An arginine on a helix of Immunity protein 51, from Chryseobacterium, sits where the heavy and light chains of an antibody Fv meet the target together. The mutants below explore that interface, each built on and compared with the baseline, the best design so far. All structures and outcomes here come from computational prediction and assessment of the interface, not from measurement.

Target: MEYNFNELLLPDDIFEIVQEEGFWETDEYAPFFIEINFVKGDTEEGDFLFSVQFDPGSSEFEQSNIFISSRGYEQNGYGWAEFLATELQRCSPQTFESLEFDPEAETCSIATVSKDAFHIMLECLQNIFRNIRISQN

Starting Fv: VH: EVQLVESGGGLVQPGGSLRLSCAASGFTISAHHMHWVRQAPGKGLEWVSAIWANFGYKYYADSVKGRFTISRDNSKNTLYLQMNSLRAEDTAVYYCARVDIGEPFFAMGLDVWGQGTLVTVSS VL: DIQMTQSPSSLSASVGDRVTITCQASQDLFIVVNWYQQKPGKAPKLLIYDTDILHTGVPSRFSGSGSGTDFTFTISSLQPEDIATYYCQQNYDMKWTFGQGTKVEIK

Predicted structure:
């Protein structure tokens, strides 16, 4: 499945929703899960944390797991975190410096407090996965 | 210019210990996957160990697991190999090597190598 | 672990000859293979990565191919400076292994 993050994902009233509910989330980009959380008081762009998360064990990652394993990465959240950290540095070093990785054995999660960095990171992810598919053909 | 320089090799008795150093210049060692590869006199290449860039995950060949430890000191831009319980079969030239991840196609080749340091394990 | 078996262990050829070295993996785990050149007394040099991609600055007479368990390295026209030992290497699942090497000499 081709991943397309180029459209605006966010409701017009997203910041009101997040301030009131503490979070907003969507699975419209499955197998990726996107979440925005309210975080108190620390950012120039507001009080929000933007995150994307996925489960490498899901069937949608079967071919991508084979790919990263062929390059020496583990097929779990830890291996994906190392692979994506490496490739995101290659794509946008400046954006990478604002990213926080939170891998576990079953999940890989990437977050930032910068809305602009989040959009650039999603564009990088789209390109990374496209290039994986190209390399396998 | 990108360079790797190994040091710390020498003569050591079986059961002894030795620490190898690999000083990097022209790039930041913590931003690359780093490896040790060895070559016994007159023999082929044998992979020994790796440390991943971002989160520092460490991997070892079965022949050295439990005896060797890879590490790095980012403030000195230096990779290390601590070798314990050395055996005669550990006699080799030890190379450090880098994976350059700068190519857009996920390259994992060892593109920069040091000139090696000789470890001789002999009584 | 995936073992990599190279053939032949050594060869002699004339300048201008096509040289072919093969590398066989013990298991089909969708691996890719890197190829290295080592001249006497020197550190290895990367020639080919990801099975068939030429490393920057490597002459076009070198090439690689293969998939599954069978991989091939070719020098299309052997030159005197190509006297070396050549190694294949795979990196599946952080258990990197080299072939035993192929020594190439000029007749």
């Amino acid at each position: 499945m081709e991943y397309n993050f180029n459209e605006l994902l966010l409701p017009d009233d997203i910041f009101e929703i997040v301030q009131e509910e503490g979070f907003w989330e969507t699975d419209e980009y499955a197998p990726f899960f996107i979440e925005i959380n309210f975080v108190k008081g620390d950012t120039e762009e507001g009080d929000f944390l933007f995150s994307v998360q996925f489960d490498p064990g899901s069937s949608e990652f079967e071919q991508s797991n084979i790919f990263i394993s062929s390059r020496g990465y583990e097929q779990n959240g830890y291996g994906w975190a190392e692979f994506l950290a490496t490739e995101l540095q290659r794509c946008s070093p400046q954006t990478f410096e604002s990213l926080e990785f939170d891998p576990e054995a079953e999940t890989c999660s990437i977050a930032t407090v910068s809305k602009d960095a989040f959009h650039i990171m999603l564009e990088c992810l789209q390109n990374i996965f496209r290039n994986i598919r190209i390399s396998q053909n | 210019e990108v360079q790797l320089v190994e040091s710390g090799g020498g003569l050591v008795q079986p059961g002894g210990s030795l620490r190898l150093s690999c000083a990097a210049s022209g790039f930041t060692i913590s931003a690359h996957h780093m490896h040790w590869v060895r070559q016994a006199p007159g023999k082929g290449l044998e992979w020994v160990s790796a440390i991943w860039a971002n989160f520092g995950y460490k991997y070892y060949a079965d022949s050295v697991k439990g005896r060797f430890t890879i590490s790095r000191d980012n403030s000195k831009n230096t990779l290390y190999l601590q070798m314990n319980s050395l055996r005669a079969e550990d006699t080799a030239v030890y190379y450090c090597a880098r994976v350059d991840i700068g190519e857009p196609f996920f390259a994992m080749g060892l593109d920069v190598w040091g000139q090696g340091t000789l470890v001789t394990v002999s009584s | 672990d995936i073992q990599m078996t190279q053939s032949p262990s050594s060869l002699s050829a004339s300048v201008g000859d096509r040289v072919t070295i093969t590398c066989q993996a013990s298991q089909d785990l969708f691996i890719v293979v890197n190829w290295y050149q080592q001249k006497p007394g020197k550190a290895p040099k990367l020639l080919i990565y990801d099975t068939d991609i030429l490393h920057t600055g490597v002459p076009s007479r070198f090439s690689g191919s293969g998939s599954g368990t069978d991989f091939t390295f070719t020098i299309s026209s052997l030159q005197p400076e190509d006297i070396a030992t050549y190694y294949c290497q795979q990196n599946y699942d952080m258990k990197w292994t080299f072939g035993q090497g192929t020594k190439v000499e000029i007749k």

Numbering runs sequentially along each chain rather than by an antibody scheme. Binder residues are labelled heavy or light, and unlabelled ones, such as that arginine, Arg71, belong to the target.

The first mutant is heavy N54H, in CDR-H2. Note that it is expected to strengthen the complex. Heavy Asn54 hydrogen-bonds to Glu82, Thr86 and Gln89 along a target helix and rests against Glu82 and Ala85. Histidine gives up the side-chain bonds to Glu82 and Gln89, but keeps the backbone bond to Glu82, bonds to both the side chain and backbone of Thr86, and lies against Ala85, Thr86 and Phe96. A ring that can also hydrogen-bond probably suits this partly polar, partly greasy patch. The mutant becomes the baseline.

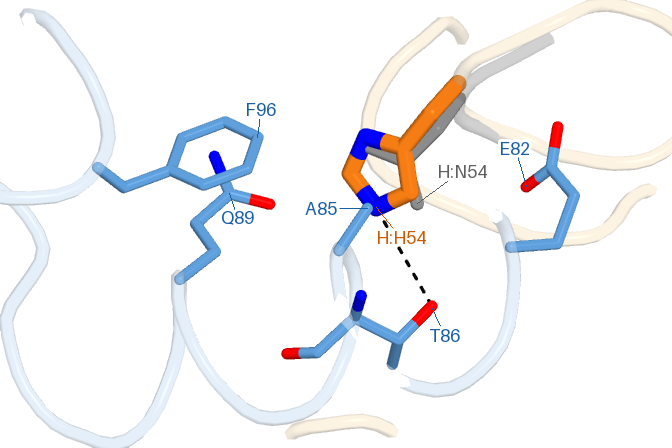
Heavy N54H, with the old side chain in gray, the new one in orange, and target Glu82, Ala85, Thr86, Gln89 and Phe96 in blue. Dashes in these pictures mark polar contacts in a single prediction; some don't hold up in repeat predictions, and the text doesn't count them.

Next is light D50I, in CDR-L2, whose predicted binding is far weaker than the baseline's. Light Asp50 forms a salt bridge with Arg71, which isoleucine cannot do. The mutant cannot be placed reliably on the target, so its contacts are unknown, but the likely cause is that the arginine's positive charge loses its partner. The aspartate stays.

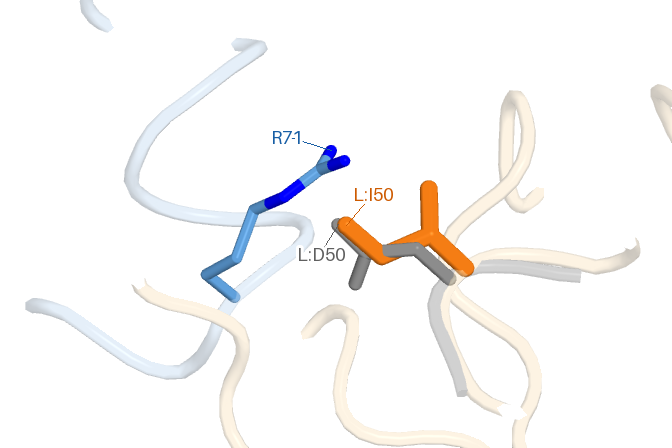
Light D50I laid onto the earlier design's pose, beside target Arg71.

After heavy F55I, in CDR-H2, the Fv is predicted to bind much more loosely. Heavy Phe55 nestles against Ala81, Glu82, Ala85 and Phe101 while its backbone bonds to Glu82. No trustworthy arrangement emerges for the mutant. Alanines leave room on a helix face for a broad ring, and a shorter, branched isoleucine may be unable to fill that room, however hydrophobic it is. The mutation is dropped.

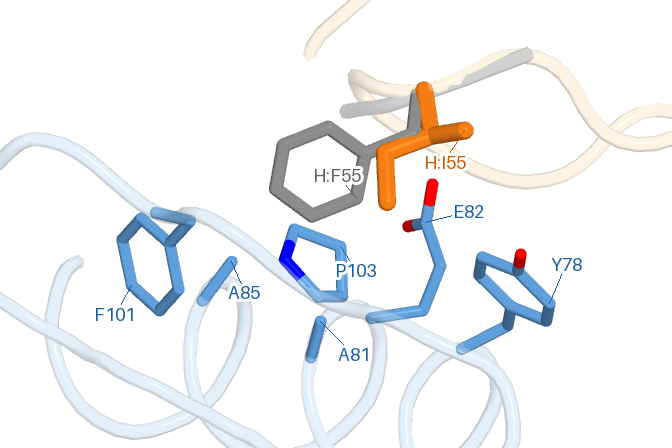
Heavy F55I overlaid on the earlier pose, among target residues including Ala81, Glu82, Ala85 and Phe101.

Here's the takeaway for heavy F106L, in CDR-H3: predicted binding holds steady. Heavy Phe106 touches Phe67, Phe83, Glu87, Ile128, Asn131 and Ile132, whereas leucine only grazes Arg71. Its neighbours appear to compensate, as heavy Pro104 meets Arg90, and heavy Phe105 reaches Phe67 and makes a backbone bond to Arg71. Meanwhile heavy Met108 and light Asn91 let go of Arg71, and the latter loses its backbone bond with Gly72. With no net gain, the baseline stands.

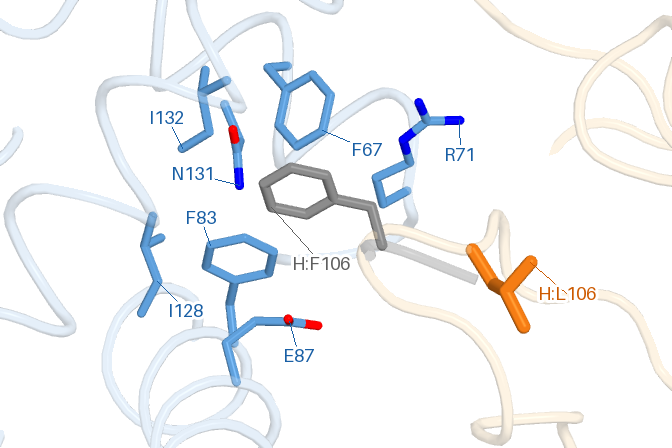
Heavy F106L with target Phe67, Arg71, Phe83, Glu87, Ile128, Asn131 and Ile132.

Heavy F106I is expected to leave the complex about as stable as the baseline. Isoleucine also leaves the phenylalanine's patch and merely brushes Arg71, and heavy Pro104 and heavy Phe105 make the same new contacts. Light Asn91 again loses its hold, though heavy Met108 keeps its own. Together these mutants suggest an adaptable loop, in which even a well-connected residue can be replaced. Heavy Phe106 is retained.

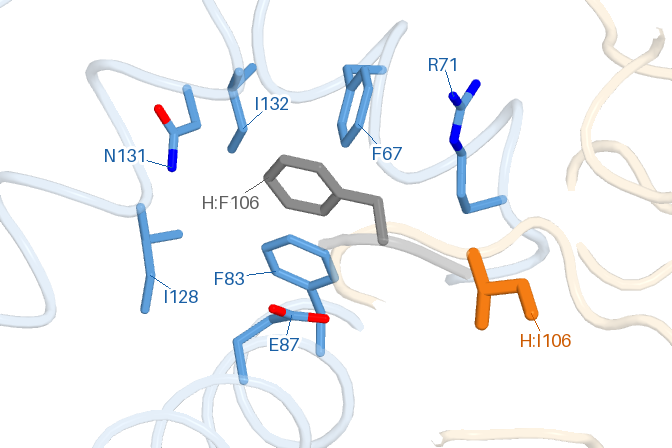
Heavy F106I with target residues including Phe67, Arg71, Phe83 and Glu87.

For heavy H54I + Y57I, both in CDR-H2, computed binding is far weaker than the baseline's. Heavy Ile54 touches Glu82, Ala85 and Phe96 but makes none of the histidine's hydrogen bonds. Heavy Tyr57 leans on Tyr78 and Glu82, while its replacement scarcely reaches Glu82. Elsewhere, the backbone of heavy Glu103 gains a bond to Arg90, and light Asn91 slips off Arg71. Lost hydrogen bonds and lost aromatic contact could both matter, and this pair cannot separate them. Neither mutation is kept.

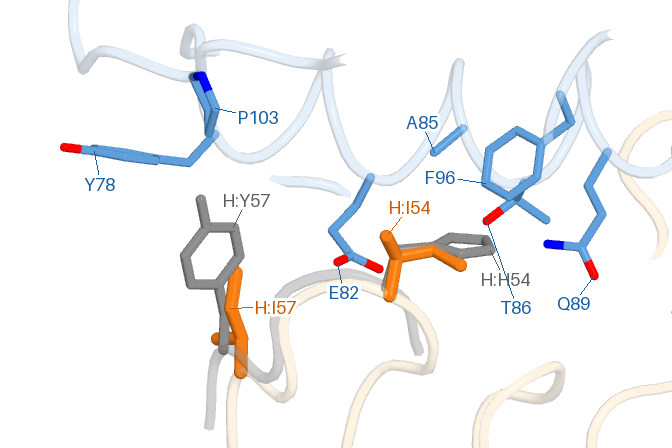
Heavy H54I + Y57I with target residues including Tyr78, Glu82, Ala85, Thr86 and Phe96.

After light N91D, in CDR-L3, the Fv is expected to bind about as before. Light Asn91 lies against Arg71 and bonds backbone to backbone with Gly72; aspartate trades these contacts for a salt bridge to Arg71. The heavy chain adjusts too: its His54 swaps a bond to Thr86 for one to Gln89, its His33 reaches Thr86 and its Tyr59 bonds to Gly72, while its Phe55 leaves Ala85 and its Tyr57 leaves Tyr78. These exchanges may cancel out, or an arginine already paired with light Asp50 may gain little from another acid. The baseline is unchanged.

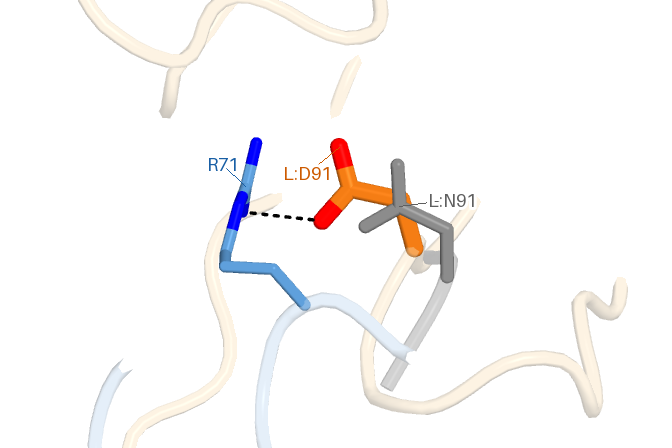
Light N91D beside target Arg71, with the old binder laid onto the new pose.

The takeaway for heavy Y57F + light Y92F is that predicted binding improves. Each mutation removes a hydroxyl and preserves a ring. Heavy Phe57 keeps the contacts with Tyr78 and Glu82 and adds Pro103, while light Phe92, in CDR-L3, extends from Ser69 to Ser70. Around them, heavy Phe55 reaches Pro103, light Asn91 settles against Gly72 and light Asp93 adds a backbone bond to Ser69, although heavy Trp52 loses Gly72 and Tyr73. The plainer rings may seat more closely, but neither mutation can be credited alone. Both enter the baseline.

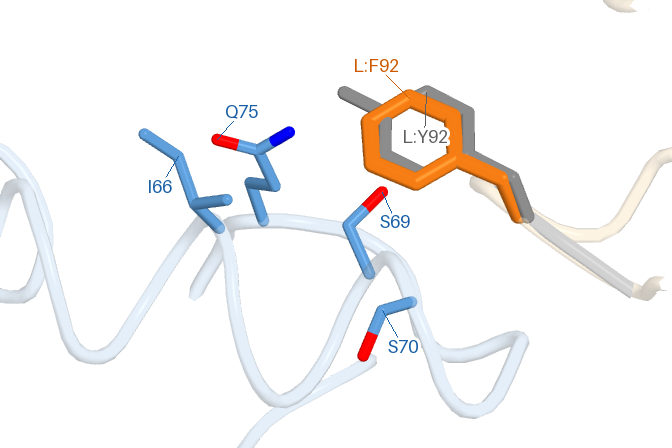
Light Y92F with target Ile66, Ser69, Ser70 and Gln75.

Note that heavy A53F, in CDR-H2, is expected to weaken the complex. Heavy Ala53 hardly meets Glu82, whereas phenylalanine bonds to it through the backbone and spreads over Ala85, Thr86, Gln89 and Phe96. Much of that surface is already served by heavy His54, which now loses its packing against Glu82 and its hydrogen bonds to Thr86. The new ring seems to crowd its neighbour, costing more than it brings. The alanine remains.

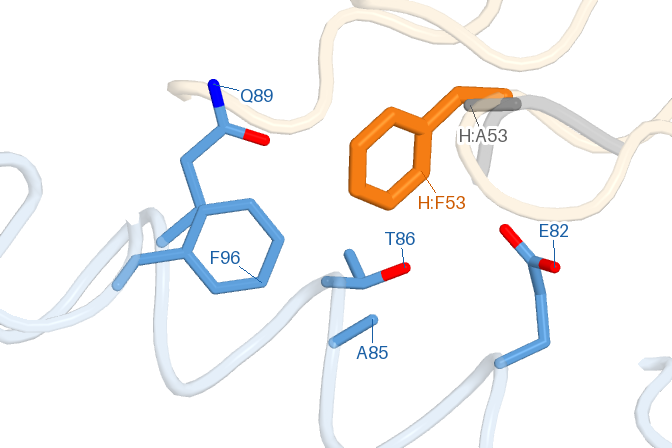
Heavy A53F with target Glu82, Ala85, Thr86, Gln89 and Phe96.

The mutant assessed next is light N91Q, and its modelled binding is stronger than the baseline's. Glutamine preserves the asparagine's contacts with Arg71 and Gly72, including the backbone bond, and adds a hydrogen bond to the backbone of Ser70. Its extra methylene plausibly gives the amide the necessary reach. Where the charge of aspartate brought no advantage, a longer neutral side chain appears to add something without sacrifice. This mutation is carried forward.

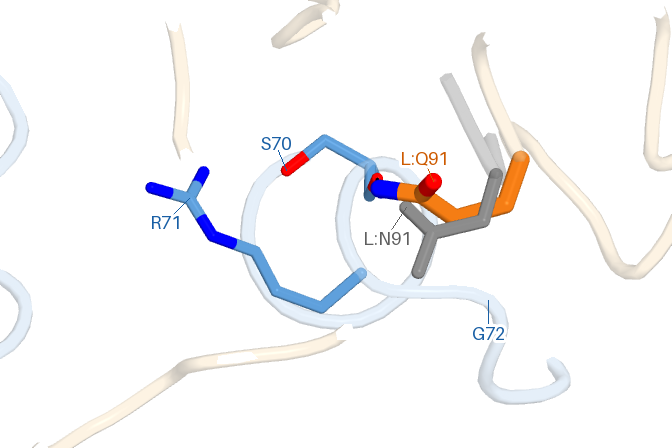
Light N91Q with target Ser70, Arg71 and Gly72.

After light V32Y, in CDR-L1, the Fv is predicted to bind far more loosely. Light Val32 sits against Arg71, which light Asp50, light Gln91 and heavy Met108 also surround. The prediction settles on no dependable placement for the mutant, so crowding is only an inference, but a tyrosine ring may simply not fit here. Valine is kept.

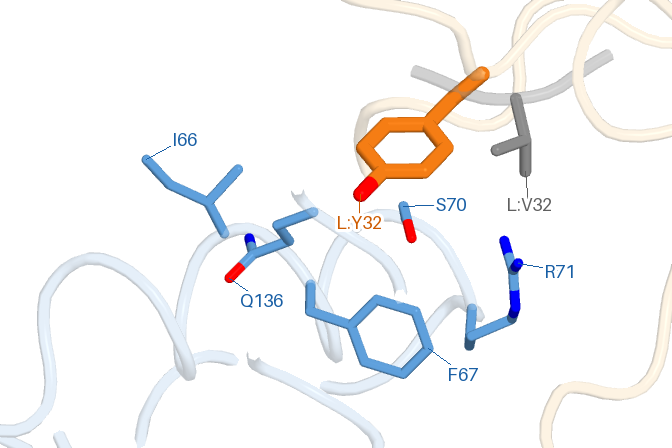
Light V32Y with target Ile66, Phe67, Ser70, Arg71 and Gln136.

Here's the takeaway for light V32W: predicted binding deteriorates sharply. Tryptophan is bulkier still, and again the modelled complex is too uncertain to show what replaces the valine's contact with Arg71. Both aromatic mutants point to a tight space that suits a compact side chain. The baseline stays as it is.

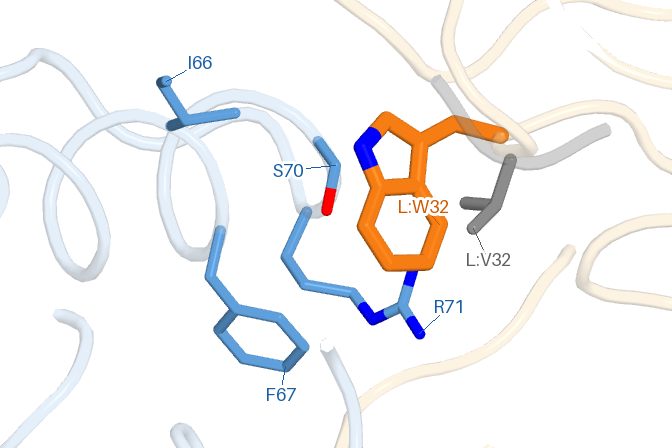
Light V32W with target Ile66, Phe67, Ser70 and Arg71.

Light F92H is expected to leave the strength of the complex about the same. Light Phe92 lies across Ser69 and Ser70, and histidine exchanges that packing for a hydrogen bond to Ser69. Heavy Trp52 also regains Gly72, and heavy Phe105 touches Ile128. These small polar target residues seem to accept either kind of ring. Without an advantage for histidine, phenylalanine stays.

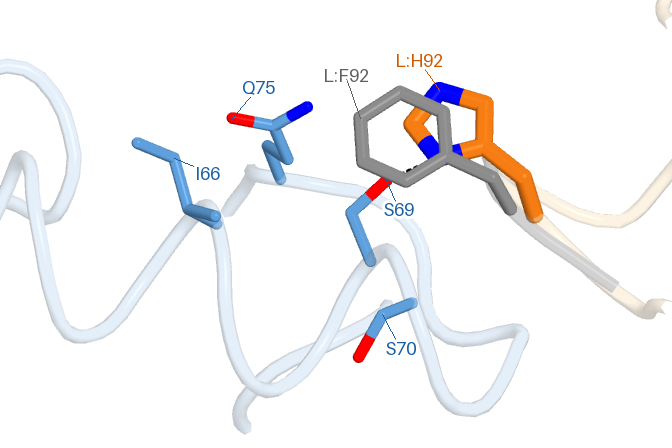
Light F92H with target Ile66, Ser69, Ser70 and Gln75.

For heavy W52Y, in CDR-H2, computed binding is stronger than the baseline's. At this stage heavy Trp52 rests only on Glu82. Tyrosine keeps that contact, reaches Gly72 and Tyr73, and hydrogen-bonds to the backbone of Gly72. Light Met94 also closes in on Gly72 and Tyr73. A smaller ring tipped with a hydroxyl may let both chains fit more snugly around this target loop. The mutant becomes the baseline.

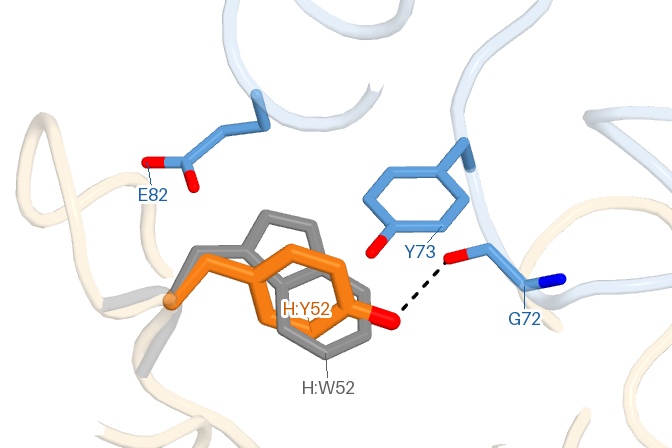
Heavy W52Y with target Gly72, Tyr73 and Glu82.

After heavy Y59F, also in CDR-H2, the Fv is predicted to bind more loosely. Heavy Tyr59 both touches and hydrogen-bonds to Glu74, and phenylalanine retains only the touch. Heavy Tyr52 trades packing on Gly72 for a bond to the Glu74 backbone, and heavy His54 loses Phe96 and its bond to the Thr86 backbone. New contacts from heavy Pro104 to Arg90 and heavy Phe105 to Phe67 apparently fail to compensate. A hydroxyl facing a carboxylate is probably worth having, and the tyrosine stays.

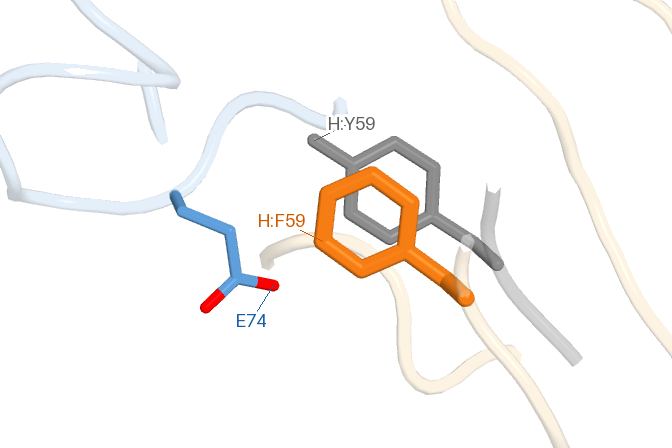
Heavy Y59F beside target Glu74.

The best design overall carries heavy W52Y + N54H + Y57F and light N91Q + Y92F. It is predicted to bind far better than the starting Fv, with a confidently modelled interface.

Final Fv: VH: EVQLVESGGGLVQPGGSLRLSCAASGFTISAHHMHWVRQAPGKGLEWVSAIYAHFGFKYYADSVKGRFTISRDNSKNTLYLQMNSLRAEDTAVYYCARVDIGEPFFAMGLDVWGQGTLVTVSS VL: DIQMTQSPSSLSASVGDRVTITCQASQDLFIVVNWYQQKPGKAPKLLIYDTDILHTGVPSRFSGSGSGTDFTFTISSLQPEDIATYYCQQQFDMKWTFGQGTKVEIK

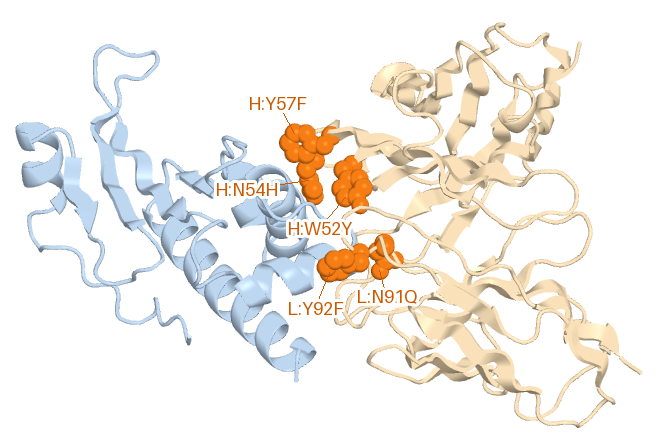
The whole final complex, with the target in pale blue, the binder in pale orange and the side chains that differ from the start as orange spheres.

The predictions favor a binder that surrounds Arg71 with an acid at light 50, a compact valine at light 32 and a glutamine at light 91 that reaches the nearby target backbone. Along the Glu82 helix, they favor aromatic rings at heavy 55 and 57 and a histidine at heavy 54 that both packs and hydrogen-bonds, with heavy 53 left small. The loop from Gly72 to Glu74 is best served by hydrogen-bonding tyrosines at heavy 52 and 59. There is more freedom at heavy 106, which tolerates leucine or isoleucine, and at light 92, which accepts phenylalanine or histidine. The predictions argue against removing the light Asp50 salt bridge, putting bulky rings at light 32 or heavy 53, stripping the hydroxyl from heavy Tyr59, and using isoleucine at heavy 55 or at heavy 54 and 57 together.